Side chains at the interface of a minibinder and the SPATA4 CH domain

How does a small helical protein hold a surface where nonpolar and aromatic side chains lie among acidic groups and exposed backbone? Covering nonpolar surface is generally favorable, but any polar group that loses its water along the way needs a new partner. This is the problem posed by a site on the calponin-homology (CH) domain of human spermatogenesis-associated protein 4 (SPATA4).

The target sequence: SRLSRSVLRWLQGLDLSFFPRNINRDFSNGFLIAEIFCIYYPWELELSSFENGTSLKVKLDNWAQLEKFLARKKFKLPKELIHGTIHCKAGVPEILIEEVYTLLTHR

The starting design, an 84-residue minibinder: PPTIEELEAQIESGAQLPEEGGSALGRVARRVLRRRLRRLLRAARRRARREHGGHNPAADEAEEAADRQEAMEDRLELVLAELQ

A model of the two together, with the target as the first chain:
């Protein structure tokens, strides 16, 4: 349930709309992941189409948009990680975030 | 973090898009994203100056403080736009 120091430094440096205080809760709806991808691909993903809400419908809608984007970019992010993140499964959001870090920084 | 070159390219691409079209929320989100990209670029340039011996610490501190204030205003602006 801890992010590596490299990933934490990376997240802090992105100047997101809020810094996550609870990884499981704050990454669950996909909004922060969408912000991250908007920084790297600002014309391929429209942040205004995402909602920073907590209902399952909001989470599913956000992640469906992200999955379409990921498919378009041919980015591999296992669906099991997405499902576990939506449902706040302990340890899973950290793995998902580490994968996103690797995809975007080539490490 | 994204490189200086990546951030410059992203900002240049954004300058080609009109800010006045679309929904009110969409206009706010695009404006906030543009300001965030510019803040990230300023931060990347500060880091490069510190590493290569060309920095002015007092000027860098003032720029960082202004960036933090702008970021807080952006967060509030986006939250308020989402409530409408």
């Amino acid at each position: 349930s801890r992010l590596s120091r490299s990933v934490l430094r990376w997240l802090q440096g992105l100047d997101l709309s809020f810094f996550p205080r609870n990884i499981n809760r704050d990454f669950s709806n996909g909004f922060l992941i969408a912000e991250i991808f908007c920084i790297y691909y600002p014309w391929e993903l429209e942040l205004s189409s995402f909602e920073n809400g907590t209902s399952l419908k909001v989470k599913l809608d956000n992640w469906a948009q992200l999955e379409k984007f990921l498919a378009r970019k041919k980015f591999k992010l296992p669906k099991e990680l997405i499902h576990g993140t939506i449902h706040c499964k302990a340890g899973v959001p950290e793995i998902l975030i580490e994968e996103v870090y690797t995809l975007l920084t080539h490490r | 973090p994204p490189t200086i070159e990546e951030l410059e390219a992203q900002i240049e691409s954004g300058a080609q898009l009109p800010e006045e079209g679309g929904s009110a929320l969409g206009r706010v989100a695009r404006r906030v994203l543009r300001r965030r990209l510019r803040r990230l670029l300023r931060a990347a340039r500060r880091r490069a100056r510190r590493e290569h011996g060309g920095h002015n610490p007092a000027a860098d501190e003032a720029e960082e403080a202004a960036d933090r204030q702008e970021a807080m205003e952006d967060r509030l602006e986006l939250v308020l736009a989402e409530l409408q």

All structures and binding effects described here come from computation rather than measurement, and they may be mistaken.

On the target, the helical residues L14, I39 and Y40 adjoin a loop carrying P42, W43 and E44, while D15, E35 and E46 supply further negative charge. The starting binder meets this surface mainly through helices 1 and 2 and nearby loops. Each mutant makes one edit to the best design so far and is compared with it.

Mutant 1. G14→V puts a branched side chain on a glycine in binder helix 1 that only grazes target W43. The binder with G14→V is predicted to be a weaker hit than the starting design, and the edit is dropped. The mutant cannot be placed reliably on the target, so there are no new contacts to read. Possibly the helix passes too close to the tryptophan to leave room for valine.

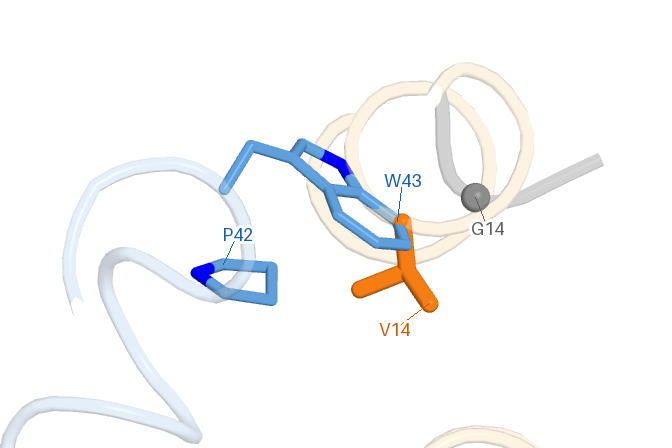
G14→V laid onto the earlier design's pose, with the old residue in gray, the new side chain in orange, and target P42 and W43 in blue. Only one of the repeated predictions is pictured each time, with dashes for its possible hydrogen bonds; only those that persist from model to model count as bonds in the text.

Mutant 2. P2→L replaces a proline in the binder's N-terminal loop that rests against target L14 and Y40. Against the target, this mutant is a predicted regression from the best design so far, so proline stays. No dependable arrangement of the complex emerges. Both residues are nonpolar, which suggests that proline's compact ring or its restraint on the backbone is what counts.

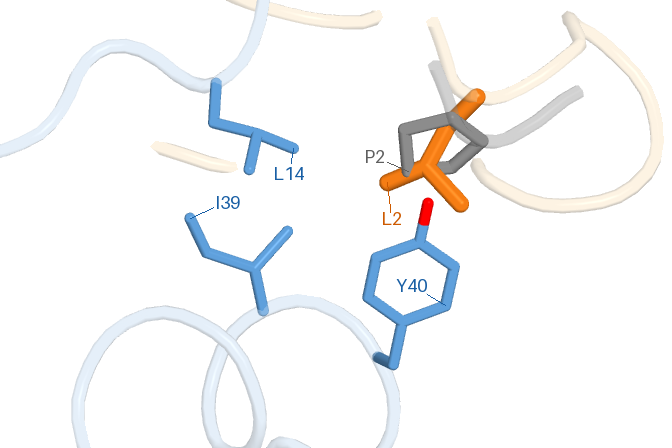
P2→L beside target L14, I39 and Y40.

Mutant 3. R36→Q shortens and neutralizes an arginine in binder helix 2. That arginine forms a salt bridge with target E35, hydrogen-bonds to the backbone of D15, and lies against D15 and I39. The predicted effect on affinity is detrimental, and arginine is retained. The mutant's binding mode is uncertain. Glutamine can still donate hydrogen bonds, but it cannot form the salt bridge and may fall short of the target backbone.

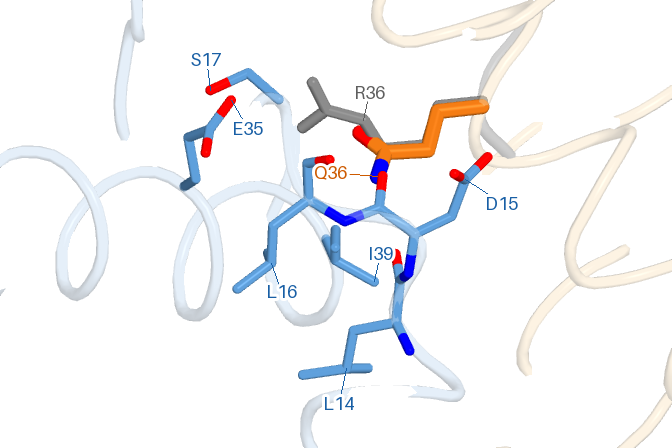
R36→Q laid onto the earlier design's pose, with target L14, D15, L16, S17, E35 and I39.

Mutant 4. R30→G removes the side chain in binder helix 2 that forms a salt bridge with target E46. What the edit does, in the prediction, is reduce binding, so it is set aside. The binder finds no well-defined position. The lost charge pair may matter, but glycine also tends to destabilize helices, and this mutant cannot separate the two effects.

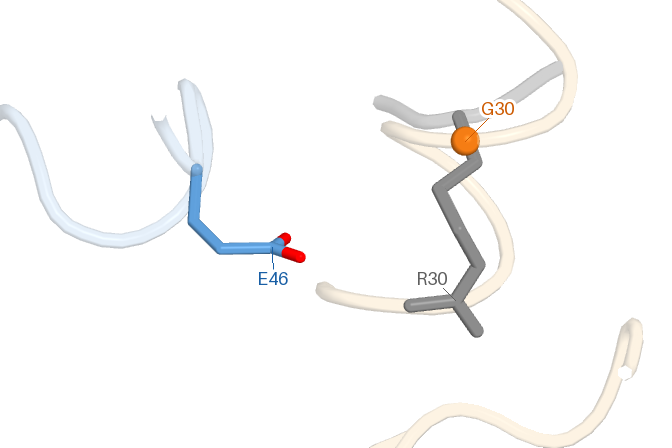
R30→G beside target E46.

Mutant 5. L40→K brings a flexible, positively charged side chain to binder helix 2, where leucine touches target L14 and I39. The edit leaves the design a weaker predicted binder and is not kept. Its contacts cannot be assigned with confidence. One reading is that lysine gives up leucine's nonpolar fit and its ammonium group gains nothing in return.

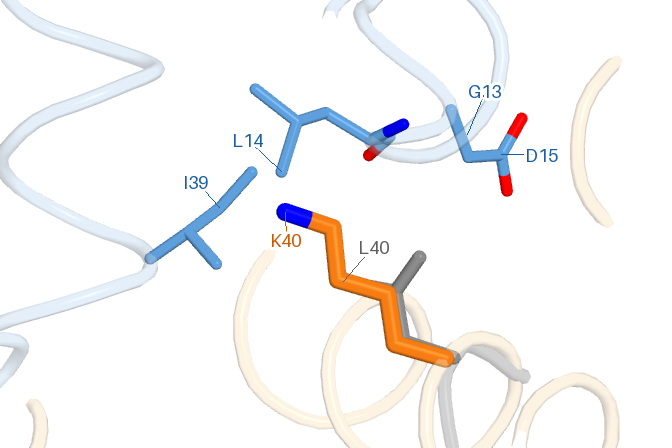
L40→K overlaid on the earlier design's pose, with target G13, L14, D15 and I39.

Mutant 6. L37→Y places an aromatic ring in binder helix 2, where leucine sits against target P42. The binder with L37→Y is computed to be a weaker hit than the best design so far, and leucine remains. There is no trustworthy model of this complex, but the larger, stiffer tyrosine may crowd the target loop.

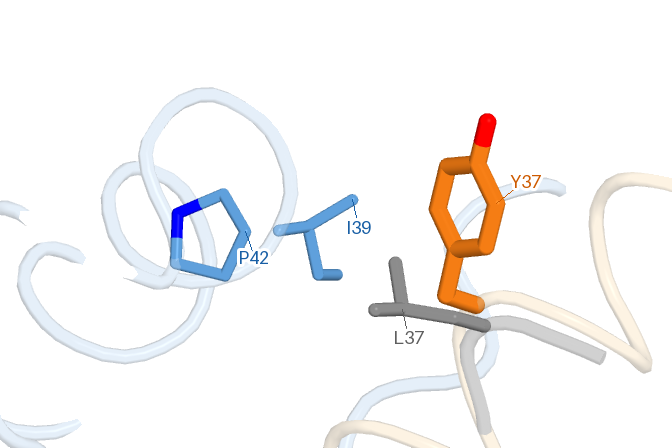
L37→Y overlaid on the earlier design's pose, with target I39 and P42.

Mutant 7. Q10→F replaces a glutamine in binder helix 1 that hydrogen-bonds to the backbone of target I39 and Y40 and touches Y40 and P42. The mutant registers as a predicted regression from the best design so far and is discarded. Its placement is unresolved. Phenylalanine's side chain cannot make those hydrogen bonds, so it probably leaves target backbone groups without a partner.

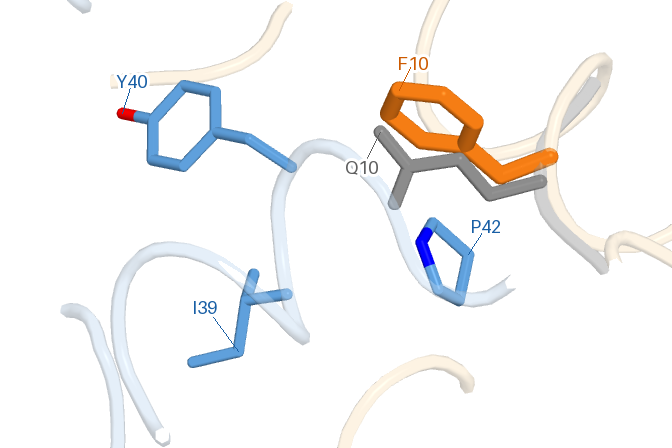
Q10→F laid onto the earlier design's pose, with target I39, Y40 and P42.

Mutant 8. S13→R puts a long cationic side chain in binder helix 1, where serine only brushes target W43. The expected effect on affinity is beneficial, and this becomes the best design so far. R13 now lies against W43, as do binder L33 and L37. Binder R36 gains a salt bridge with target D15, while R30 loses its bridge with target E46. Arginine's flat, charged guanidinium group suits an electron-rich indole ring, so better coverage of the tryptophan is a likely reason.

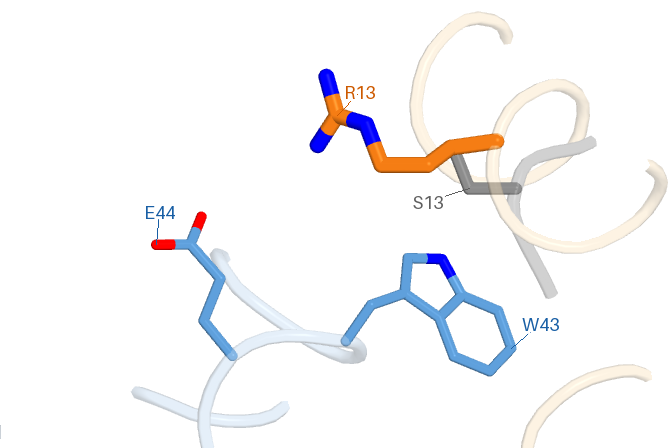
S13→R beside target W43 and E44.

Mutant 9. L37→R introduces arginine at the binder helix 2 leucine that now contacts both target P42 and W43. What this does, basically, is sharply reduce predicted binding, so leucine stays. No reliable complex is obtained. Together with the tyrosine result, this suggests a snug space suited to a medium-sized aliphatic side chain, with little tolerance for extra length or a polar tip.

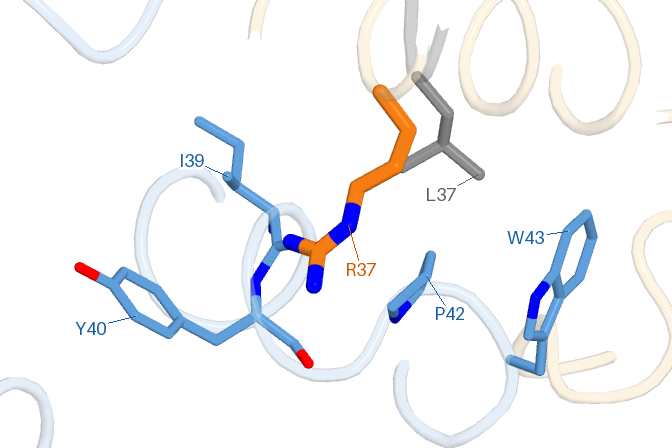
L37→R superimposed on the earlier design's pose, with target I39, Y40, P42 and W43.

Mutant 10. A29→S adds a hydroxyl to an alanine in binder helix 2 that just reaches target E46. The edit leaves the design a stronger predicted binder and is carried forward with R13. Serine makes only glancing contact with target E46 and S48. Binder R30 recovers its salt bridge with target E46, while binder L33 loses target W43 and binder R36 loses its bridge with target D15. A small polar residue may suit this polar edge, but the mixed contact changes do not clearly explain the gain.

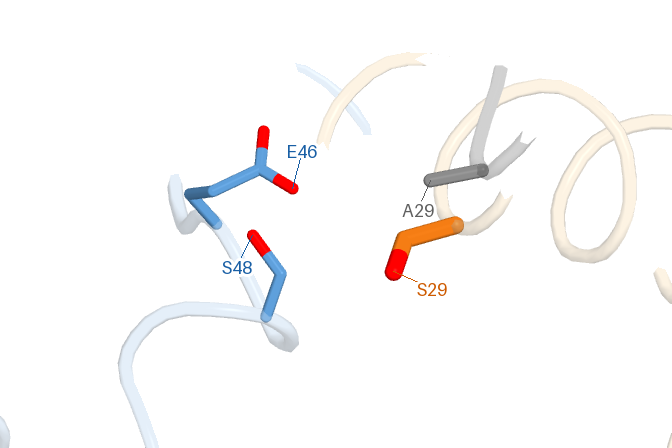
A29→S beside target E46 and S48.

Mutant 11. L17→A trims a binder loop leucine that leans on target W43 down to a methyl group. The binder with L17→A is predicted to be a much weaker hit than the best design so far, and the edit is dropped. Alanine makes no consistent contact with the target. It is probably too short to cover the part of the tryptophan that leucine shields.

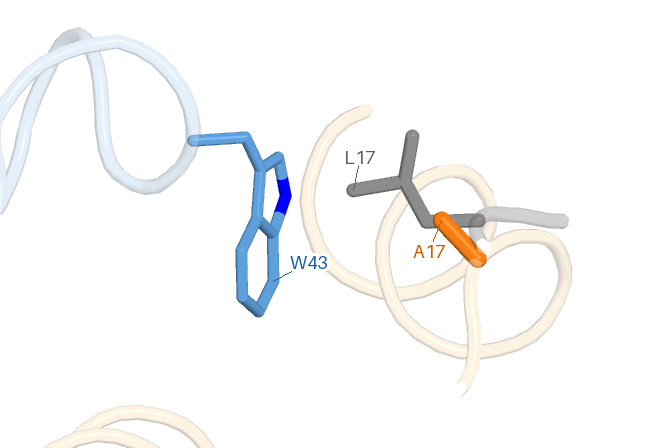
L17→A beside target W43.

Mutant 12. L17→I exchanges the same leucine against target W43 for its isomer. This mutant is a large predicted regression from the best design so far, so leucine is retained. The binder's position on the target is uncertain. Isoleucine matches leucine in size but branches closer to the backbone. Taken with alanine, it suggests that this position needs leucine's particular shape as well as nonpolar bulk.

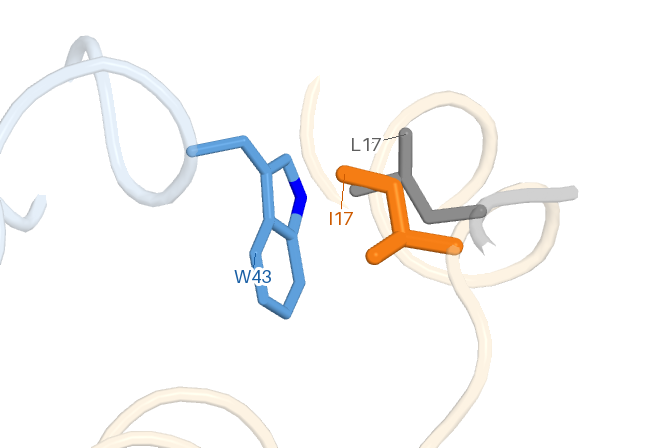
L17→I beside target W43.

Mutant 13. L40→D puts a short acidic side chain in binder helix 2, where leucine now touches target L14, D15 and I39. The computed effect on affinity is strongly detrimental, and the edit is not kept. No clear binding mode appears. Aspartate offers little nonpolar surface, and its charge may be repelled by target D15.

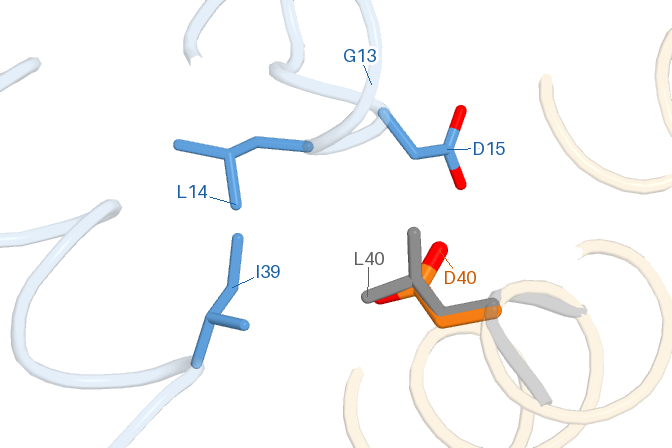
L40→D superimposed on the earlier design's pose, with target G13, L14, D15 and I39.

Mutant 14. P2→M substitutes a flexible nonpolar chain for the binder loop proline, which now rests on target I39 and Y40. What the edit does is greatly reduce modelled binding, and proline stays. Methionine reaches the same target residues, but binder L40 loses contact with target D15 and I39. As with leucine at position 2, giving up the rigid ring may change how the binder sits. Keeping a residue's own contacts does not guarantee that the rest of the interface holds.

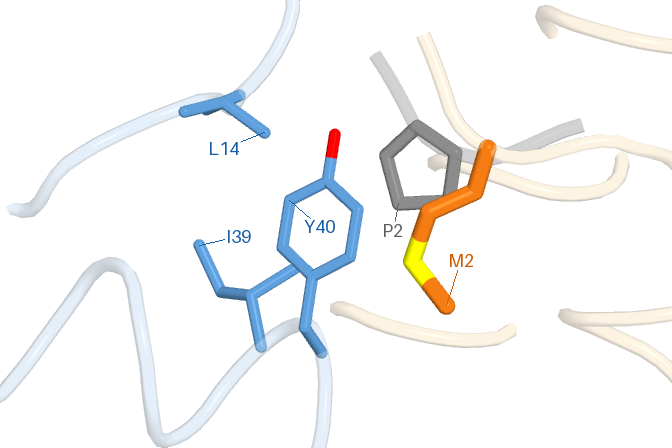
P2→M beside target L14, I39 and Y40.

Mutant 15. L40→R places arginine at the binder helix 2 leucine that contacts target L14, D15 and I39. The edit leaves the design a stronger predicted binder and joins R13 and S29 in the best design so far. R40 keeps only the I39 contact, and the binder shifts on the target. Binder Q10 gains a hydrogen bond to the backbone of target I39, and binder L33 returns to target W43. Meanwhile, binder L25 leaves target S48, R30 loses its salt bridge with target E46, and R36 loses its hydrogen bond to the backbone of target D15. The benefit may come from settling more closely around I39 and W43. Positive charge alone is an unlikely explanation, since lysine is predicted to weaken binding, although on an earlier design. Arginine's longer reach and flat head may allow a fit that lysine and aspartate do not.

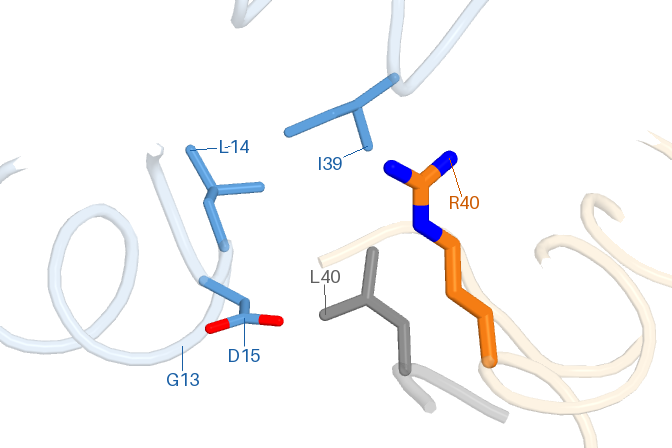
L40→R beside target G13, L14, D15 and I39.

Mutant 16. Q10→D puts a shorter, acidic residue in binder helix 1. The glutamine here hydrogen-bonds to the backbone of target I39 and Y40, touches P42, and bonds through its own backbone to W43. The binder with Q10→D is expected to be a far weaker hit than the best design so far, so glutamine remains. The mutant has no dependable placement. Like phenylalanine, aspartate lacks a side-chain hydrogen-bond donor, which points to glutamine's amide as the likely partner for the target's backbone carbonyls.

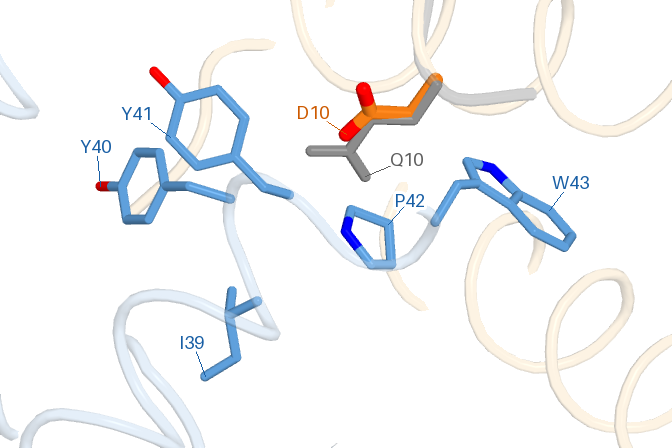
Q10→D laid onto the earlier design's pose, with target I39, Y40, Y41, P42 and W43.

Mutant 17. P2→L is now made in the binder carrying R13, S29 and R40, where the loop proline touches target I39 and Y40. Against the target, it is a steep predicted regression from the best design so far and is discarded. The complex is again poorly defined. The preference for proline thus persists after the binder's shift, consistent with a need for a compact, rigid residue.

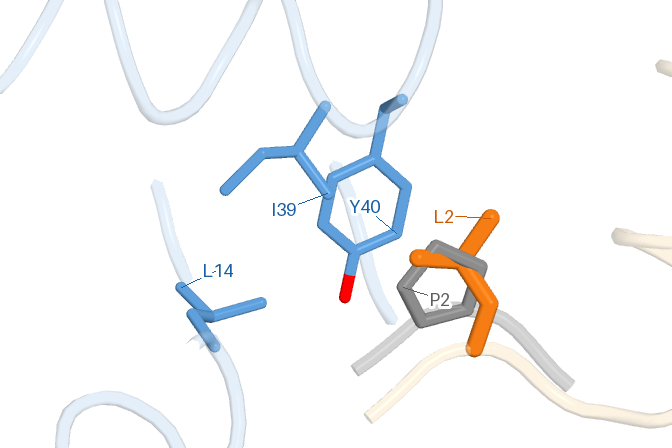
P2→L with target L14, I39 and Y40.

Mutant 18. G14→F adds an aromatic ring at the binder helix 1 glycine that skims target W43. The predicted effect on affinity is strongly detrimental, and glycine is kept. No reliable set of contacts emerges. Aromatic rings can stack favorably when they have room, but the valine and phenylalanine results together suggest that there is little room here.

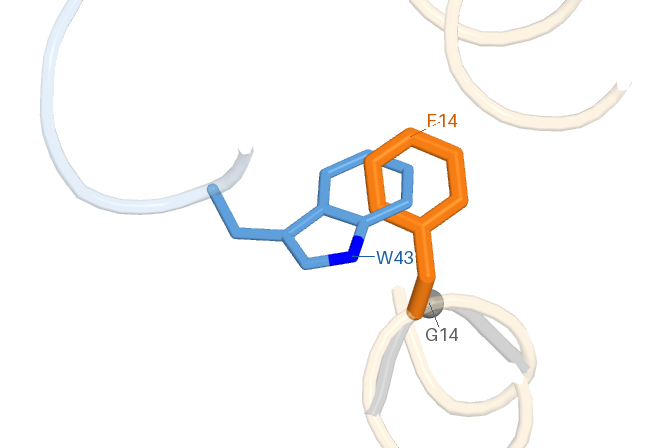
G14→F overlaid on the earlier design's pose, with target W43.

The best design overall carries S13→R, A29→S and L40→R. It is predicted to bind far better than the starting design, and its interface is modelled with confidence.

Its sequence: PPTIEELEAQIERGAQLPEEGGSALGRVSRRVLRRRLRRRLRAARRRARREHGGHNPAADEAEEAADRQEAMEDRLELVLAELQ

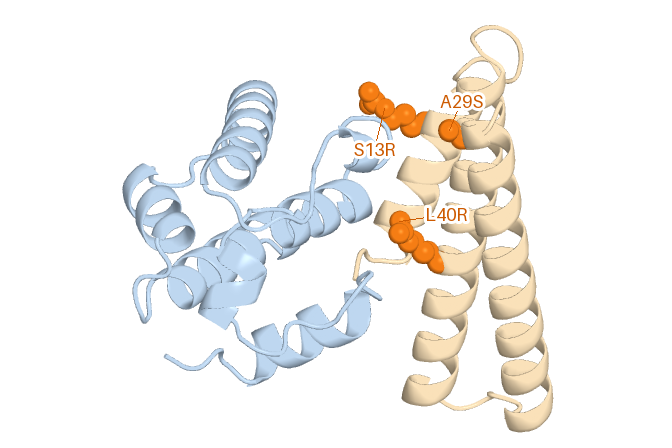
The whole final complex, with the target in pale blue, the binder in pale orange, and the side chains that differ from the start as orange spheres.

The predictions favor a binder centered on the target stretch from I39 to W43. In the final model, binder R13, L17, L33, R34 and L37 surround target W43, with L33 and L37 also covering P42. Arginine is favored over serine at binder position 13, and leucine is preferred to the alternatives tried at 17 and 37. Binder Q10 supplies an amide for the backbone of target I39 and Y40, while P2 sets a rigid ring against the same residues.

Toward the edges, the predictions favor serine over alanine at binder position 29, for reasons that remain unclear, and arginine at 40, against target I39. Binder R30 and R36 are preferred to their replacements in the starting design, although neither is among the final model's main contacts.

The changes to avoid, on these predictions, are added bulk at binder position 14, a shortened or differently branched side chain at 17, a large polar-tipped one at 37, and lysine or aspartate at 40. Losing the hydrogen-bond donor at 10 or the proline ring at 2 is likewise expected to weaken binding.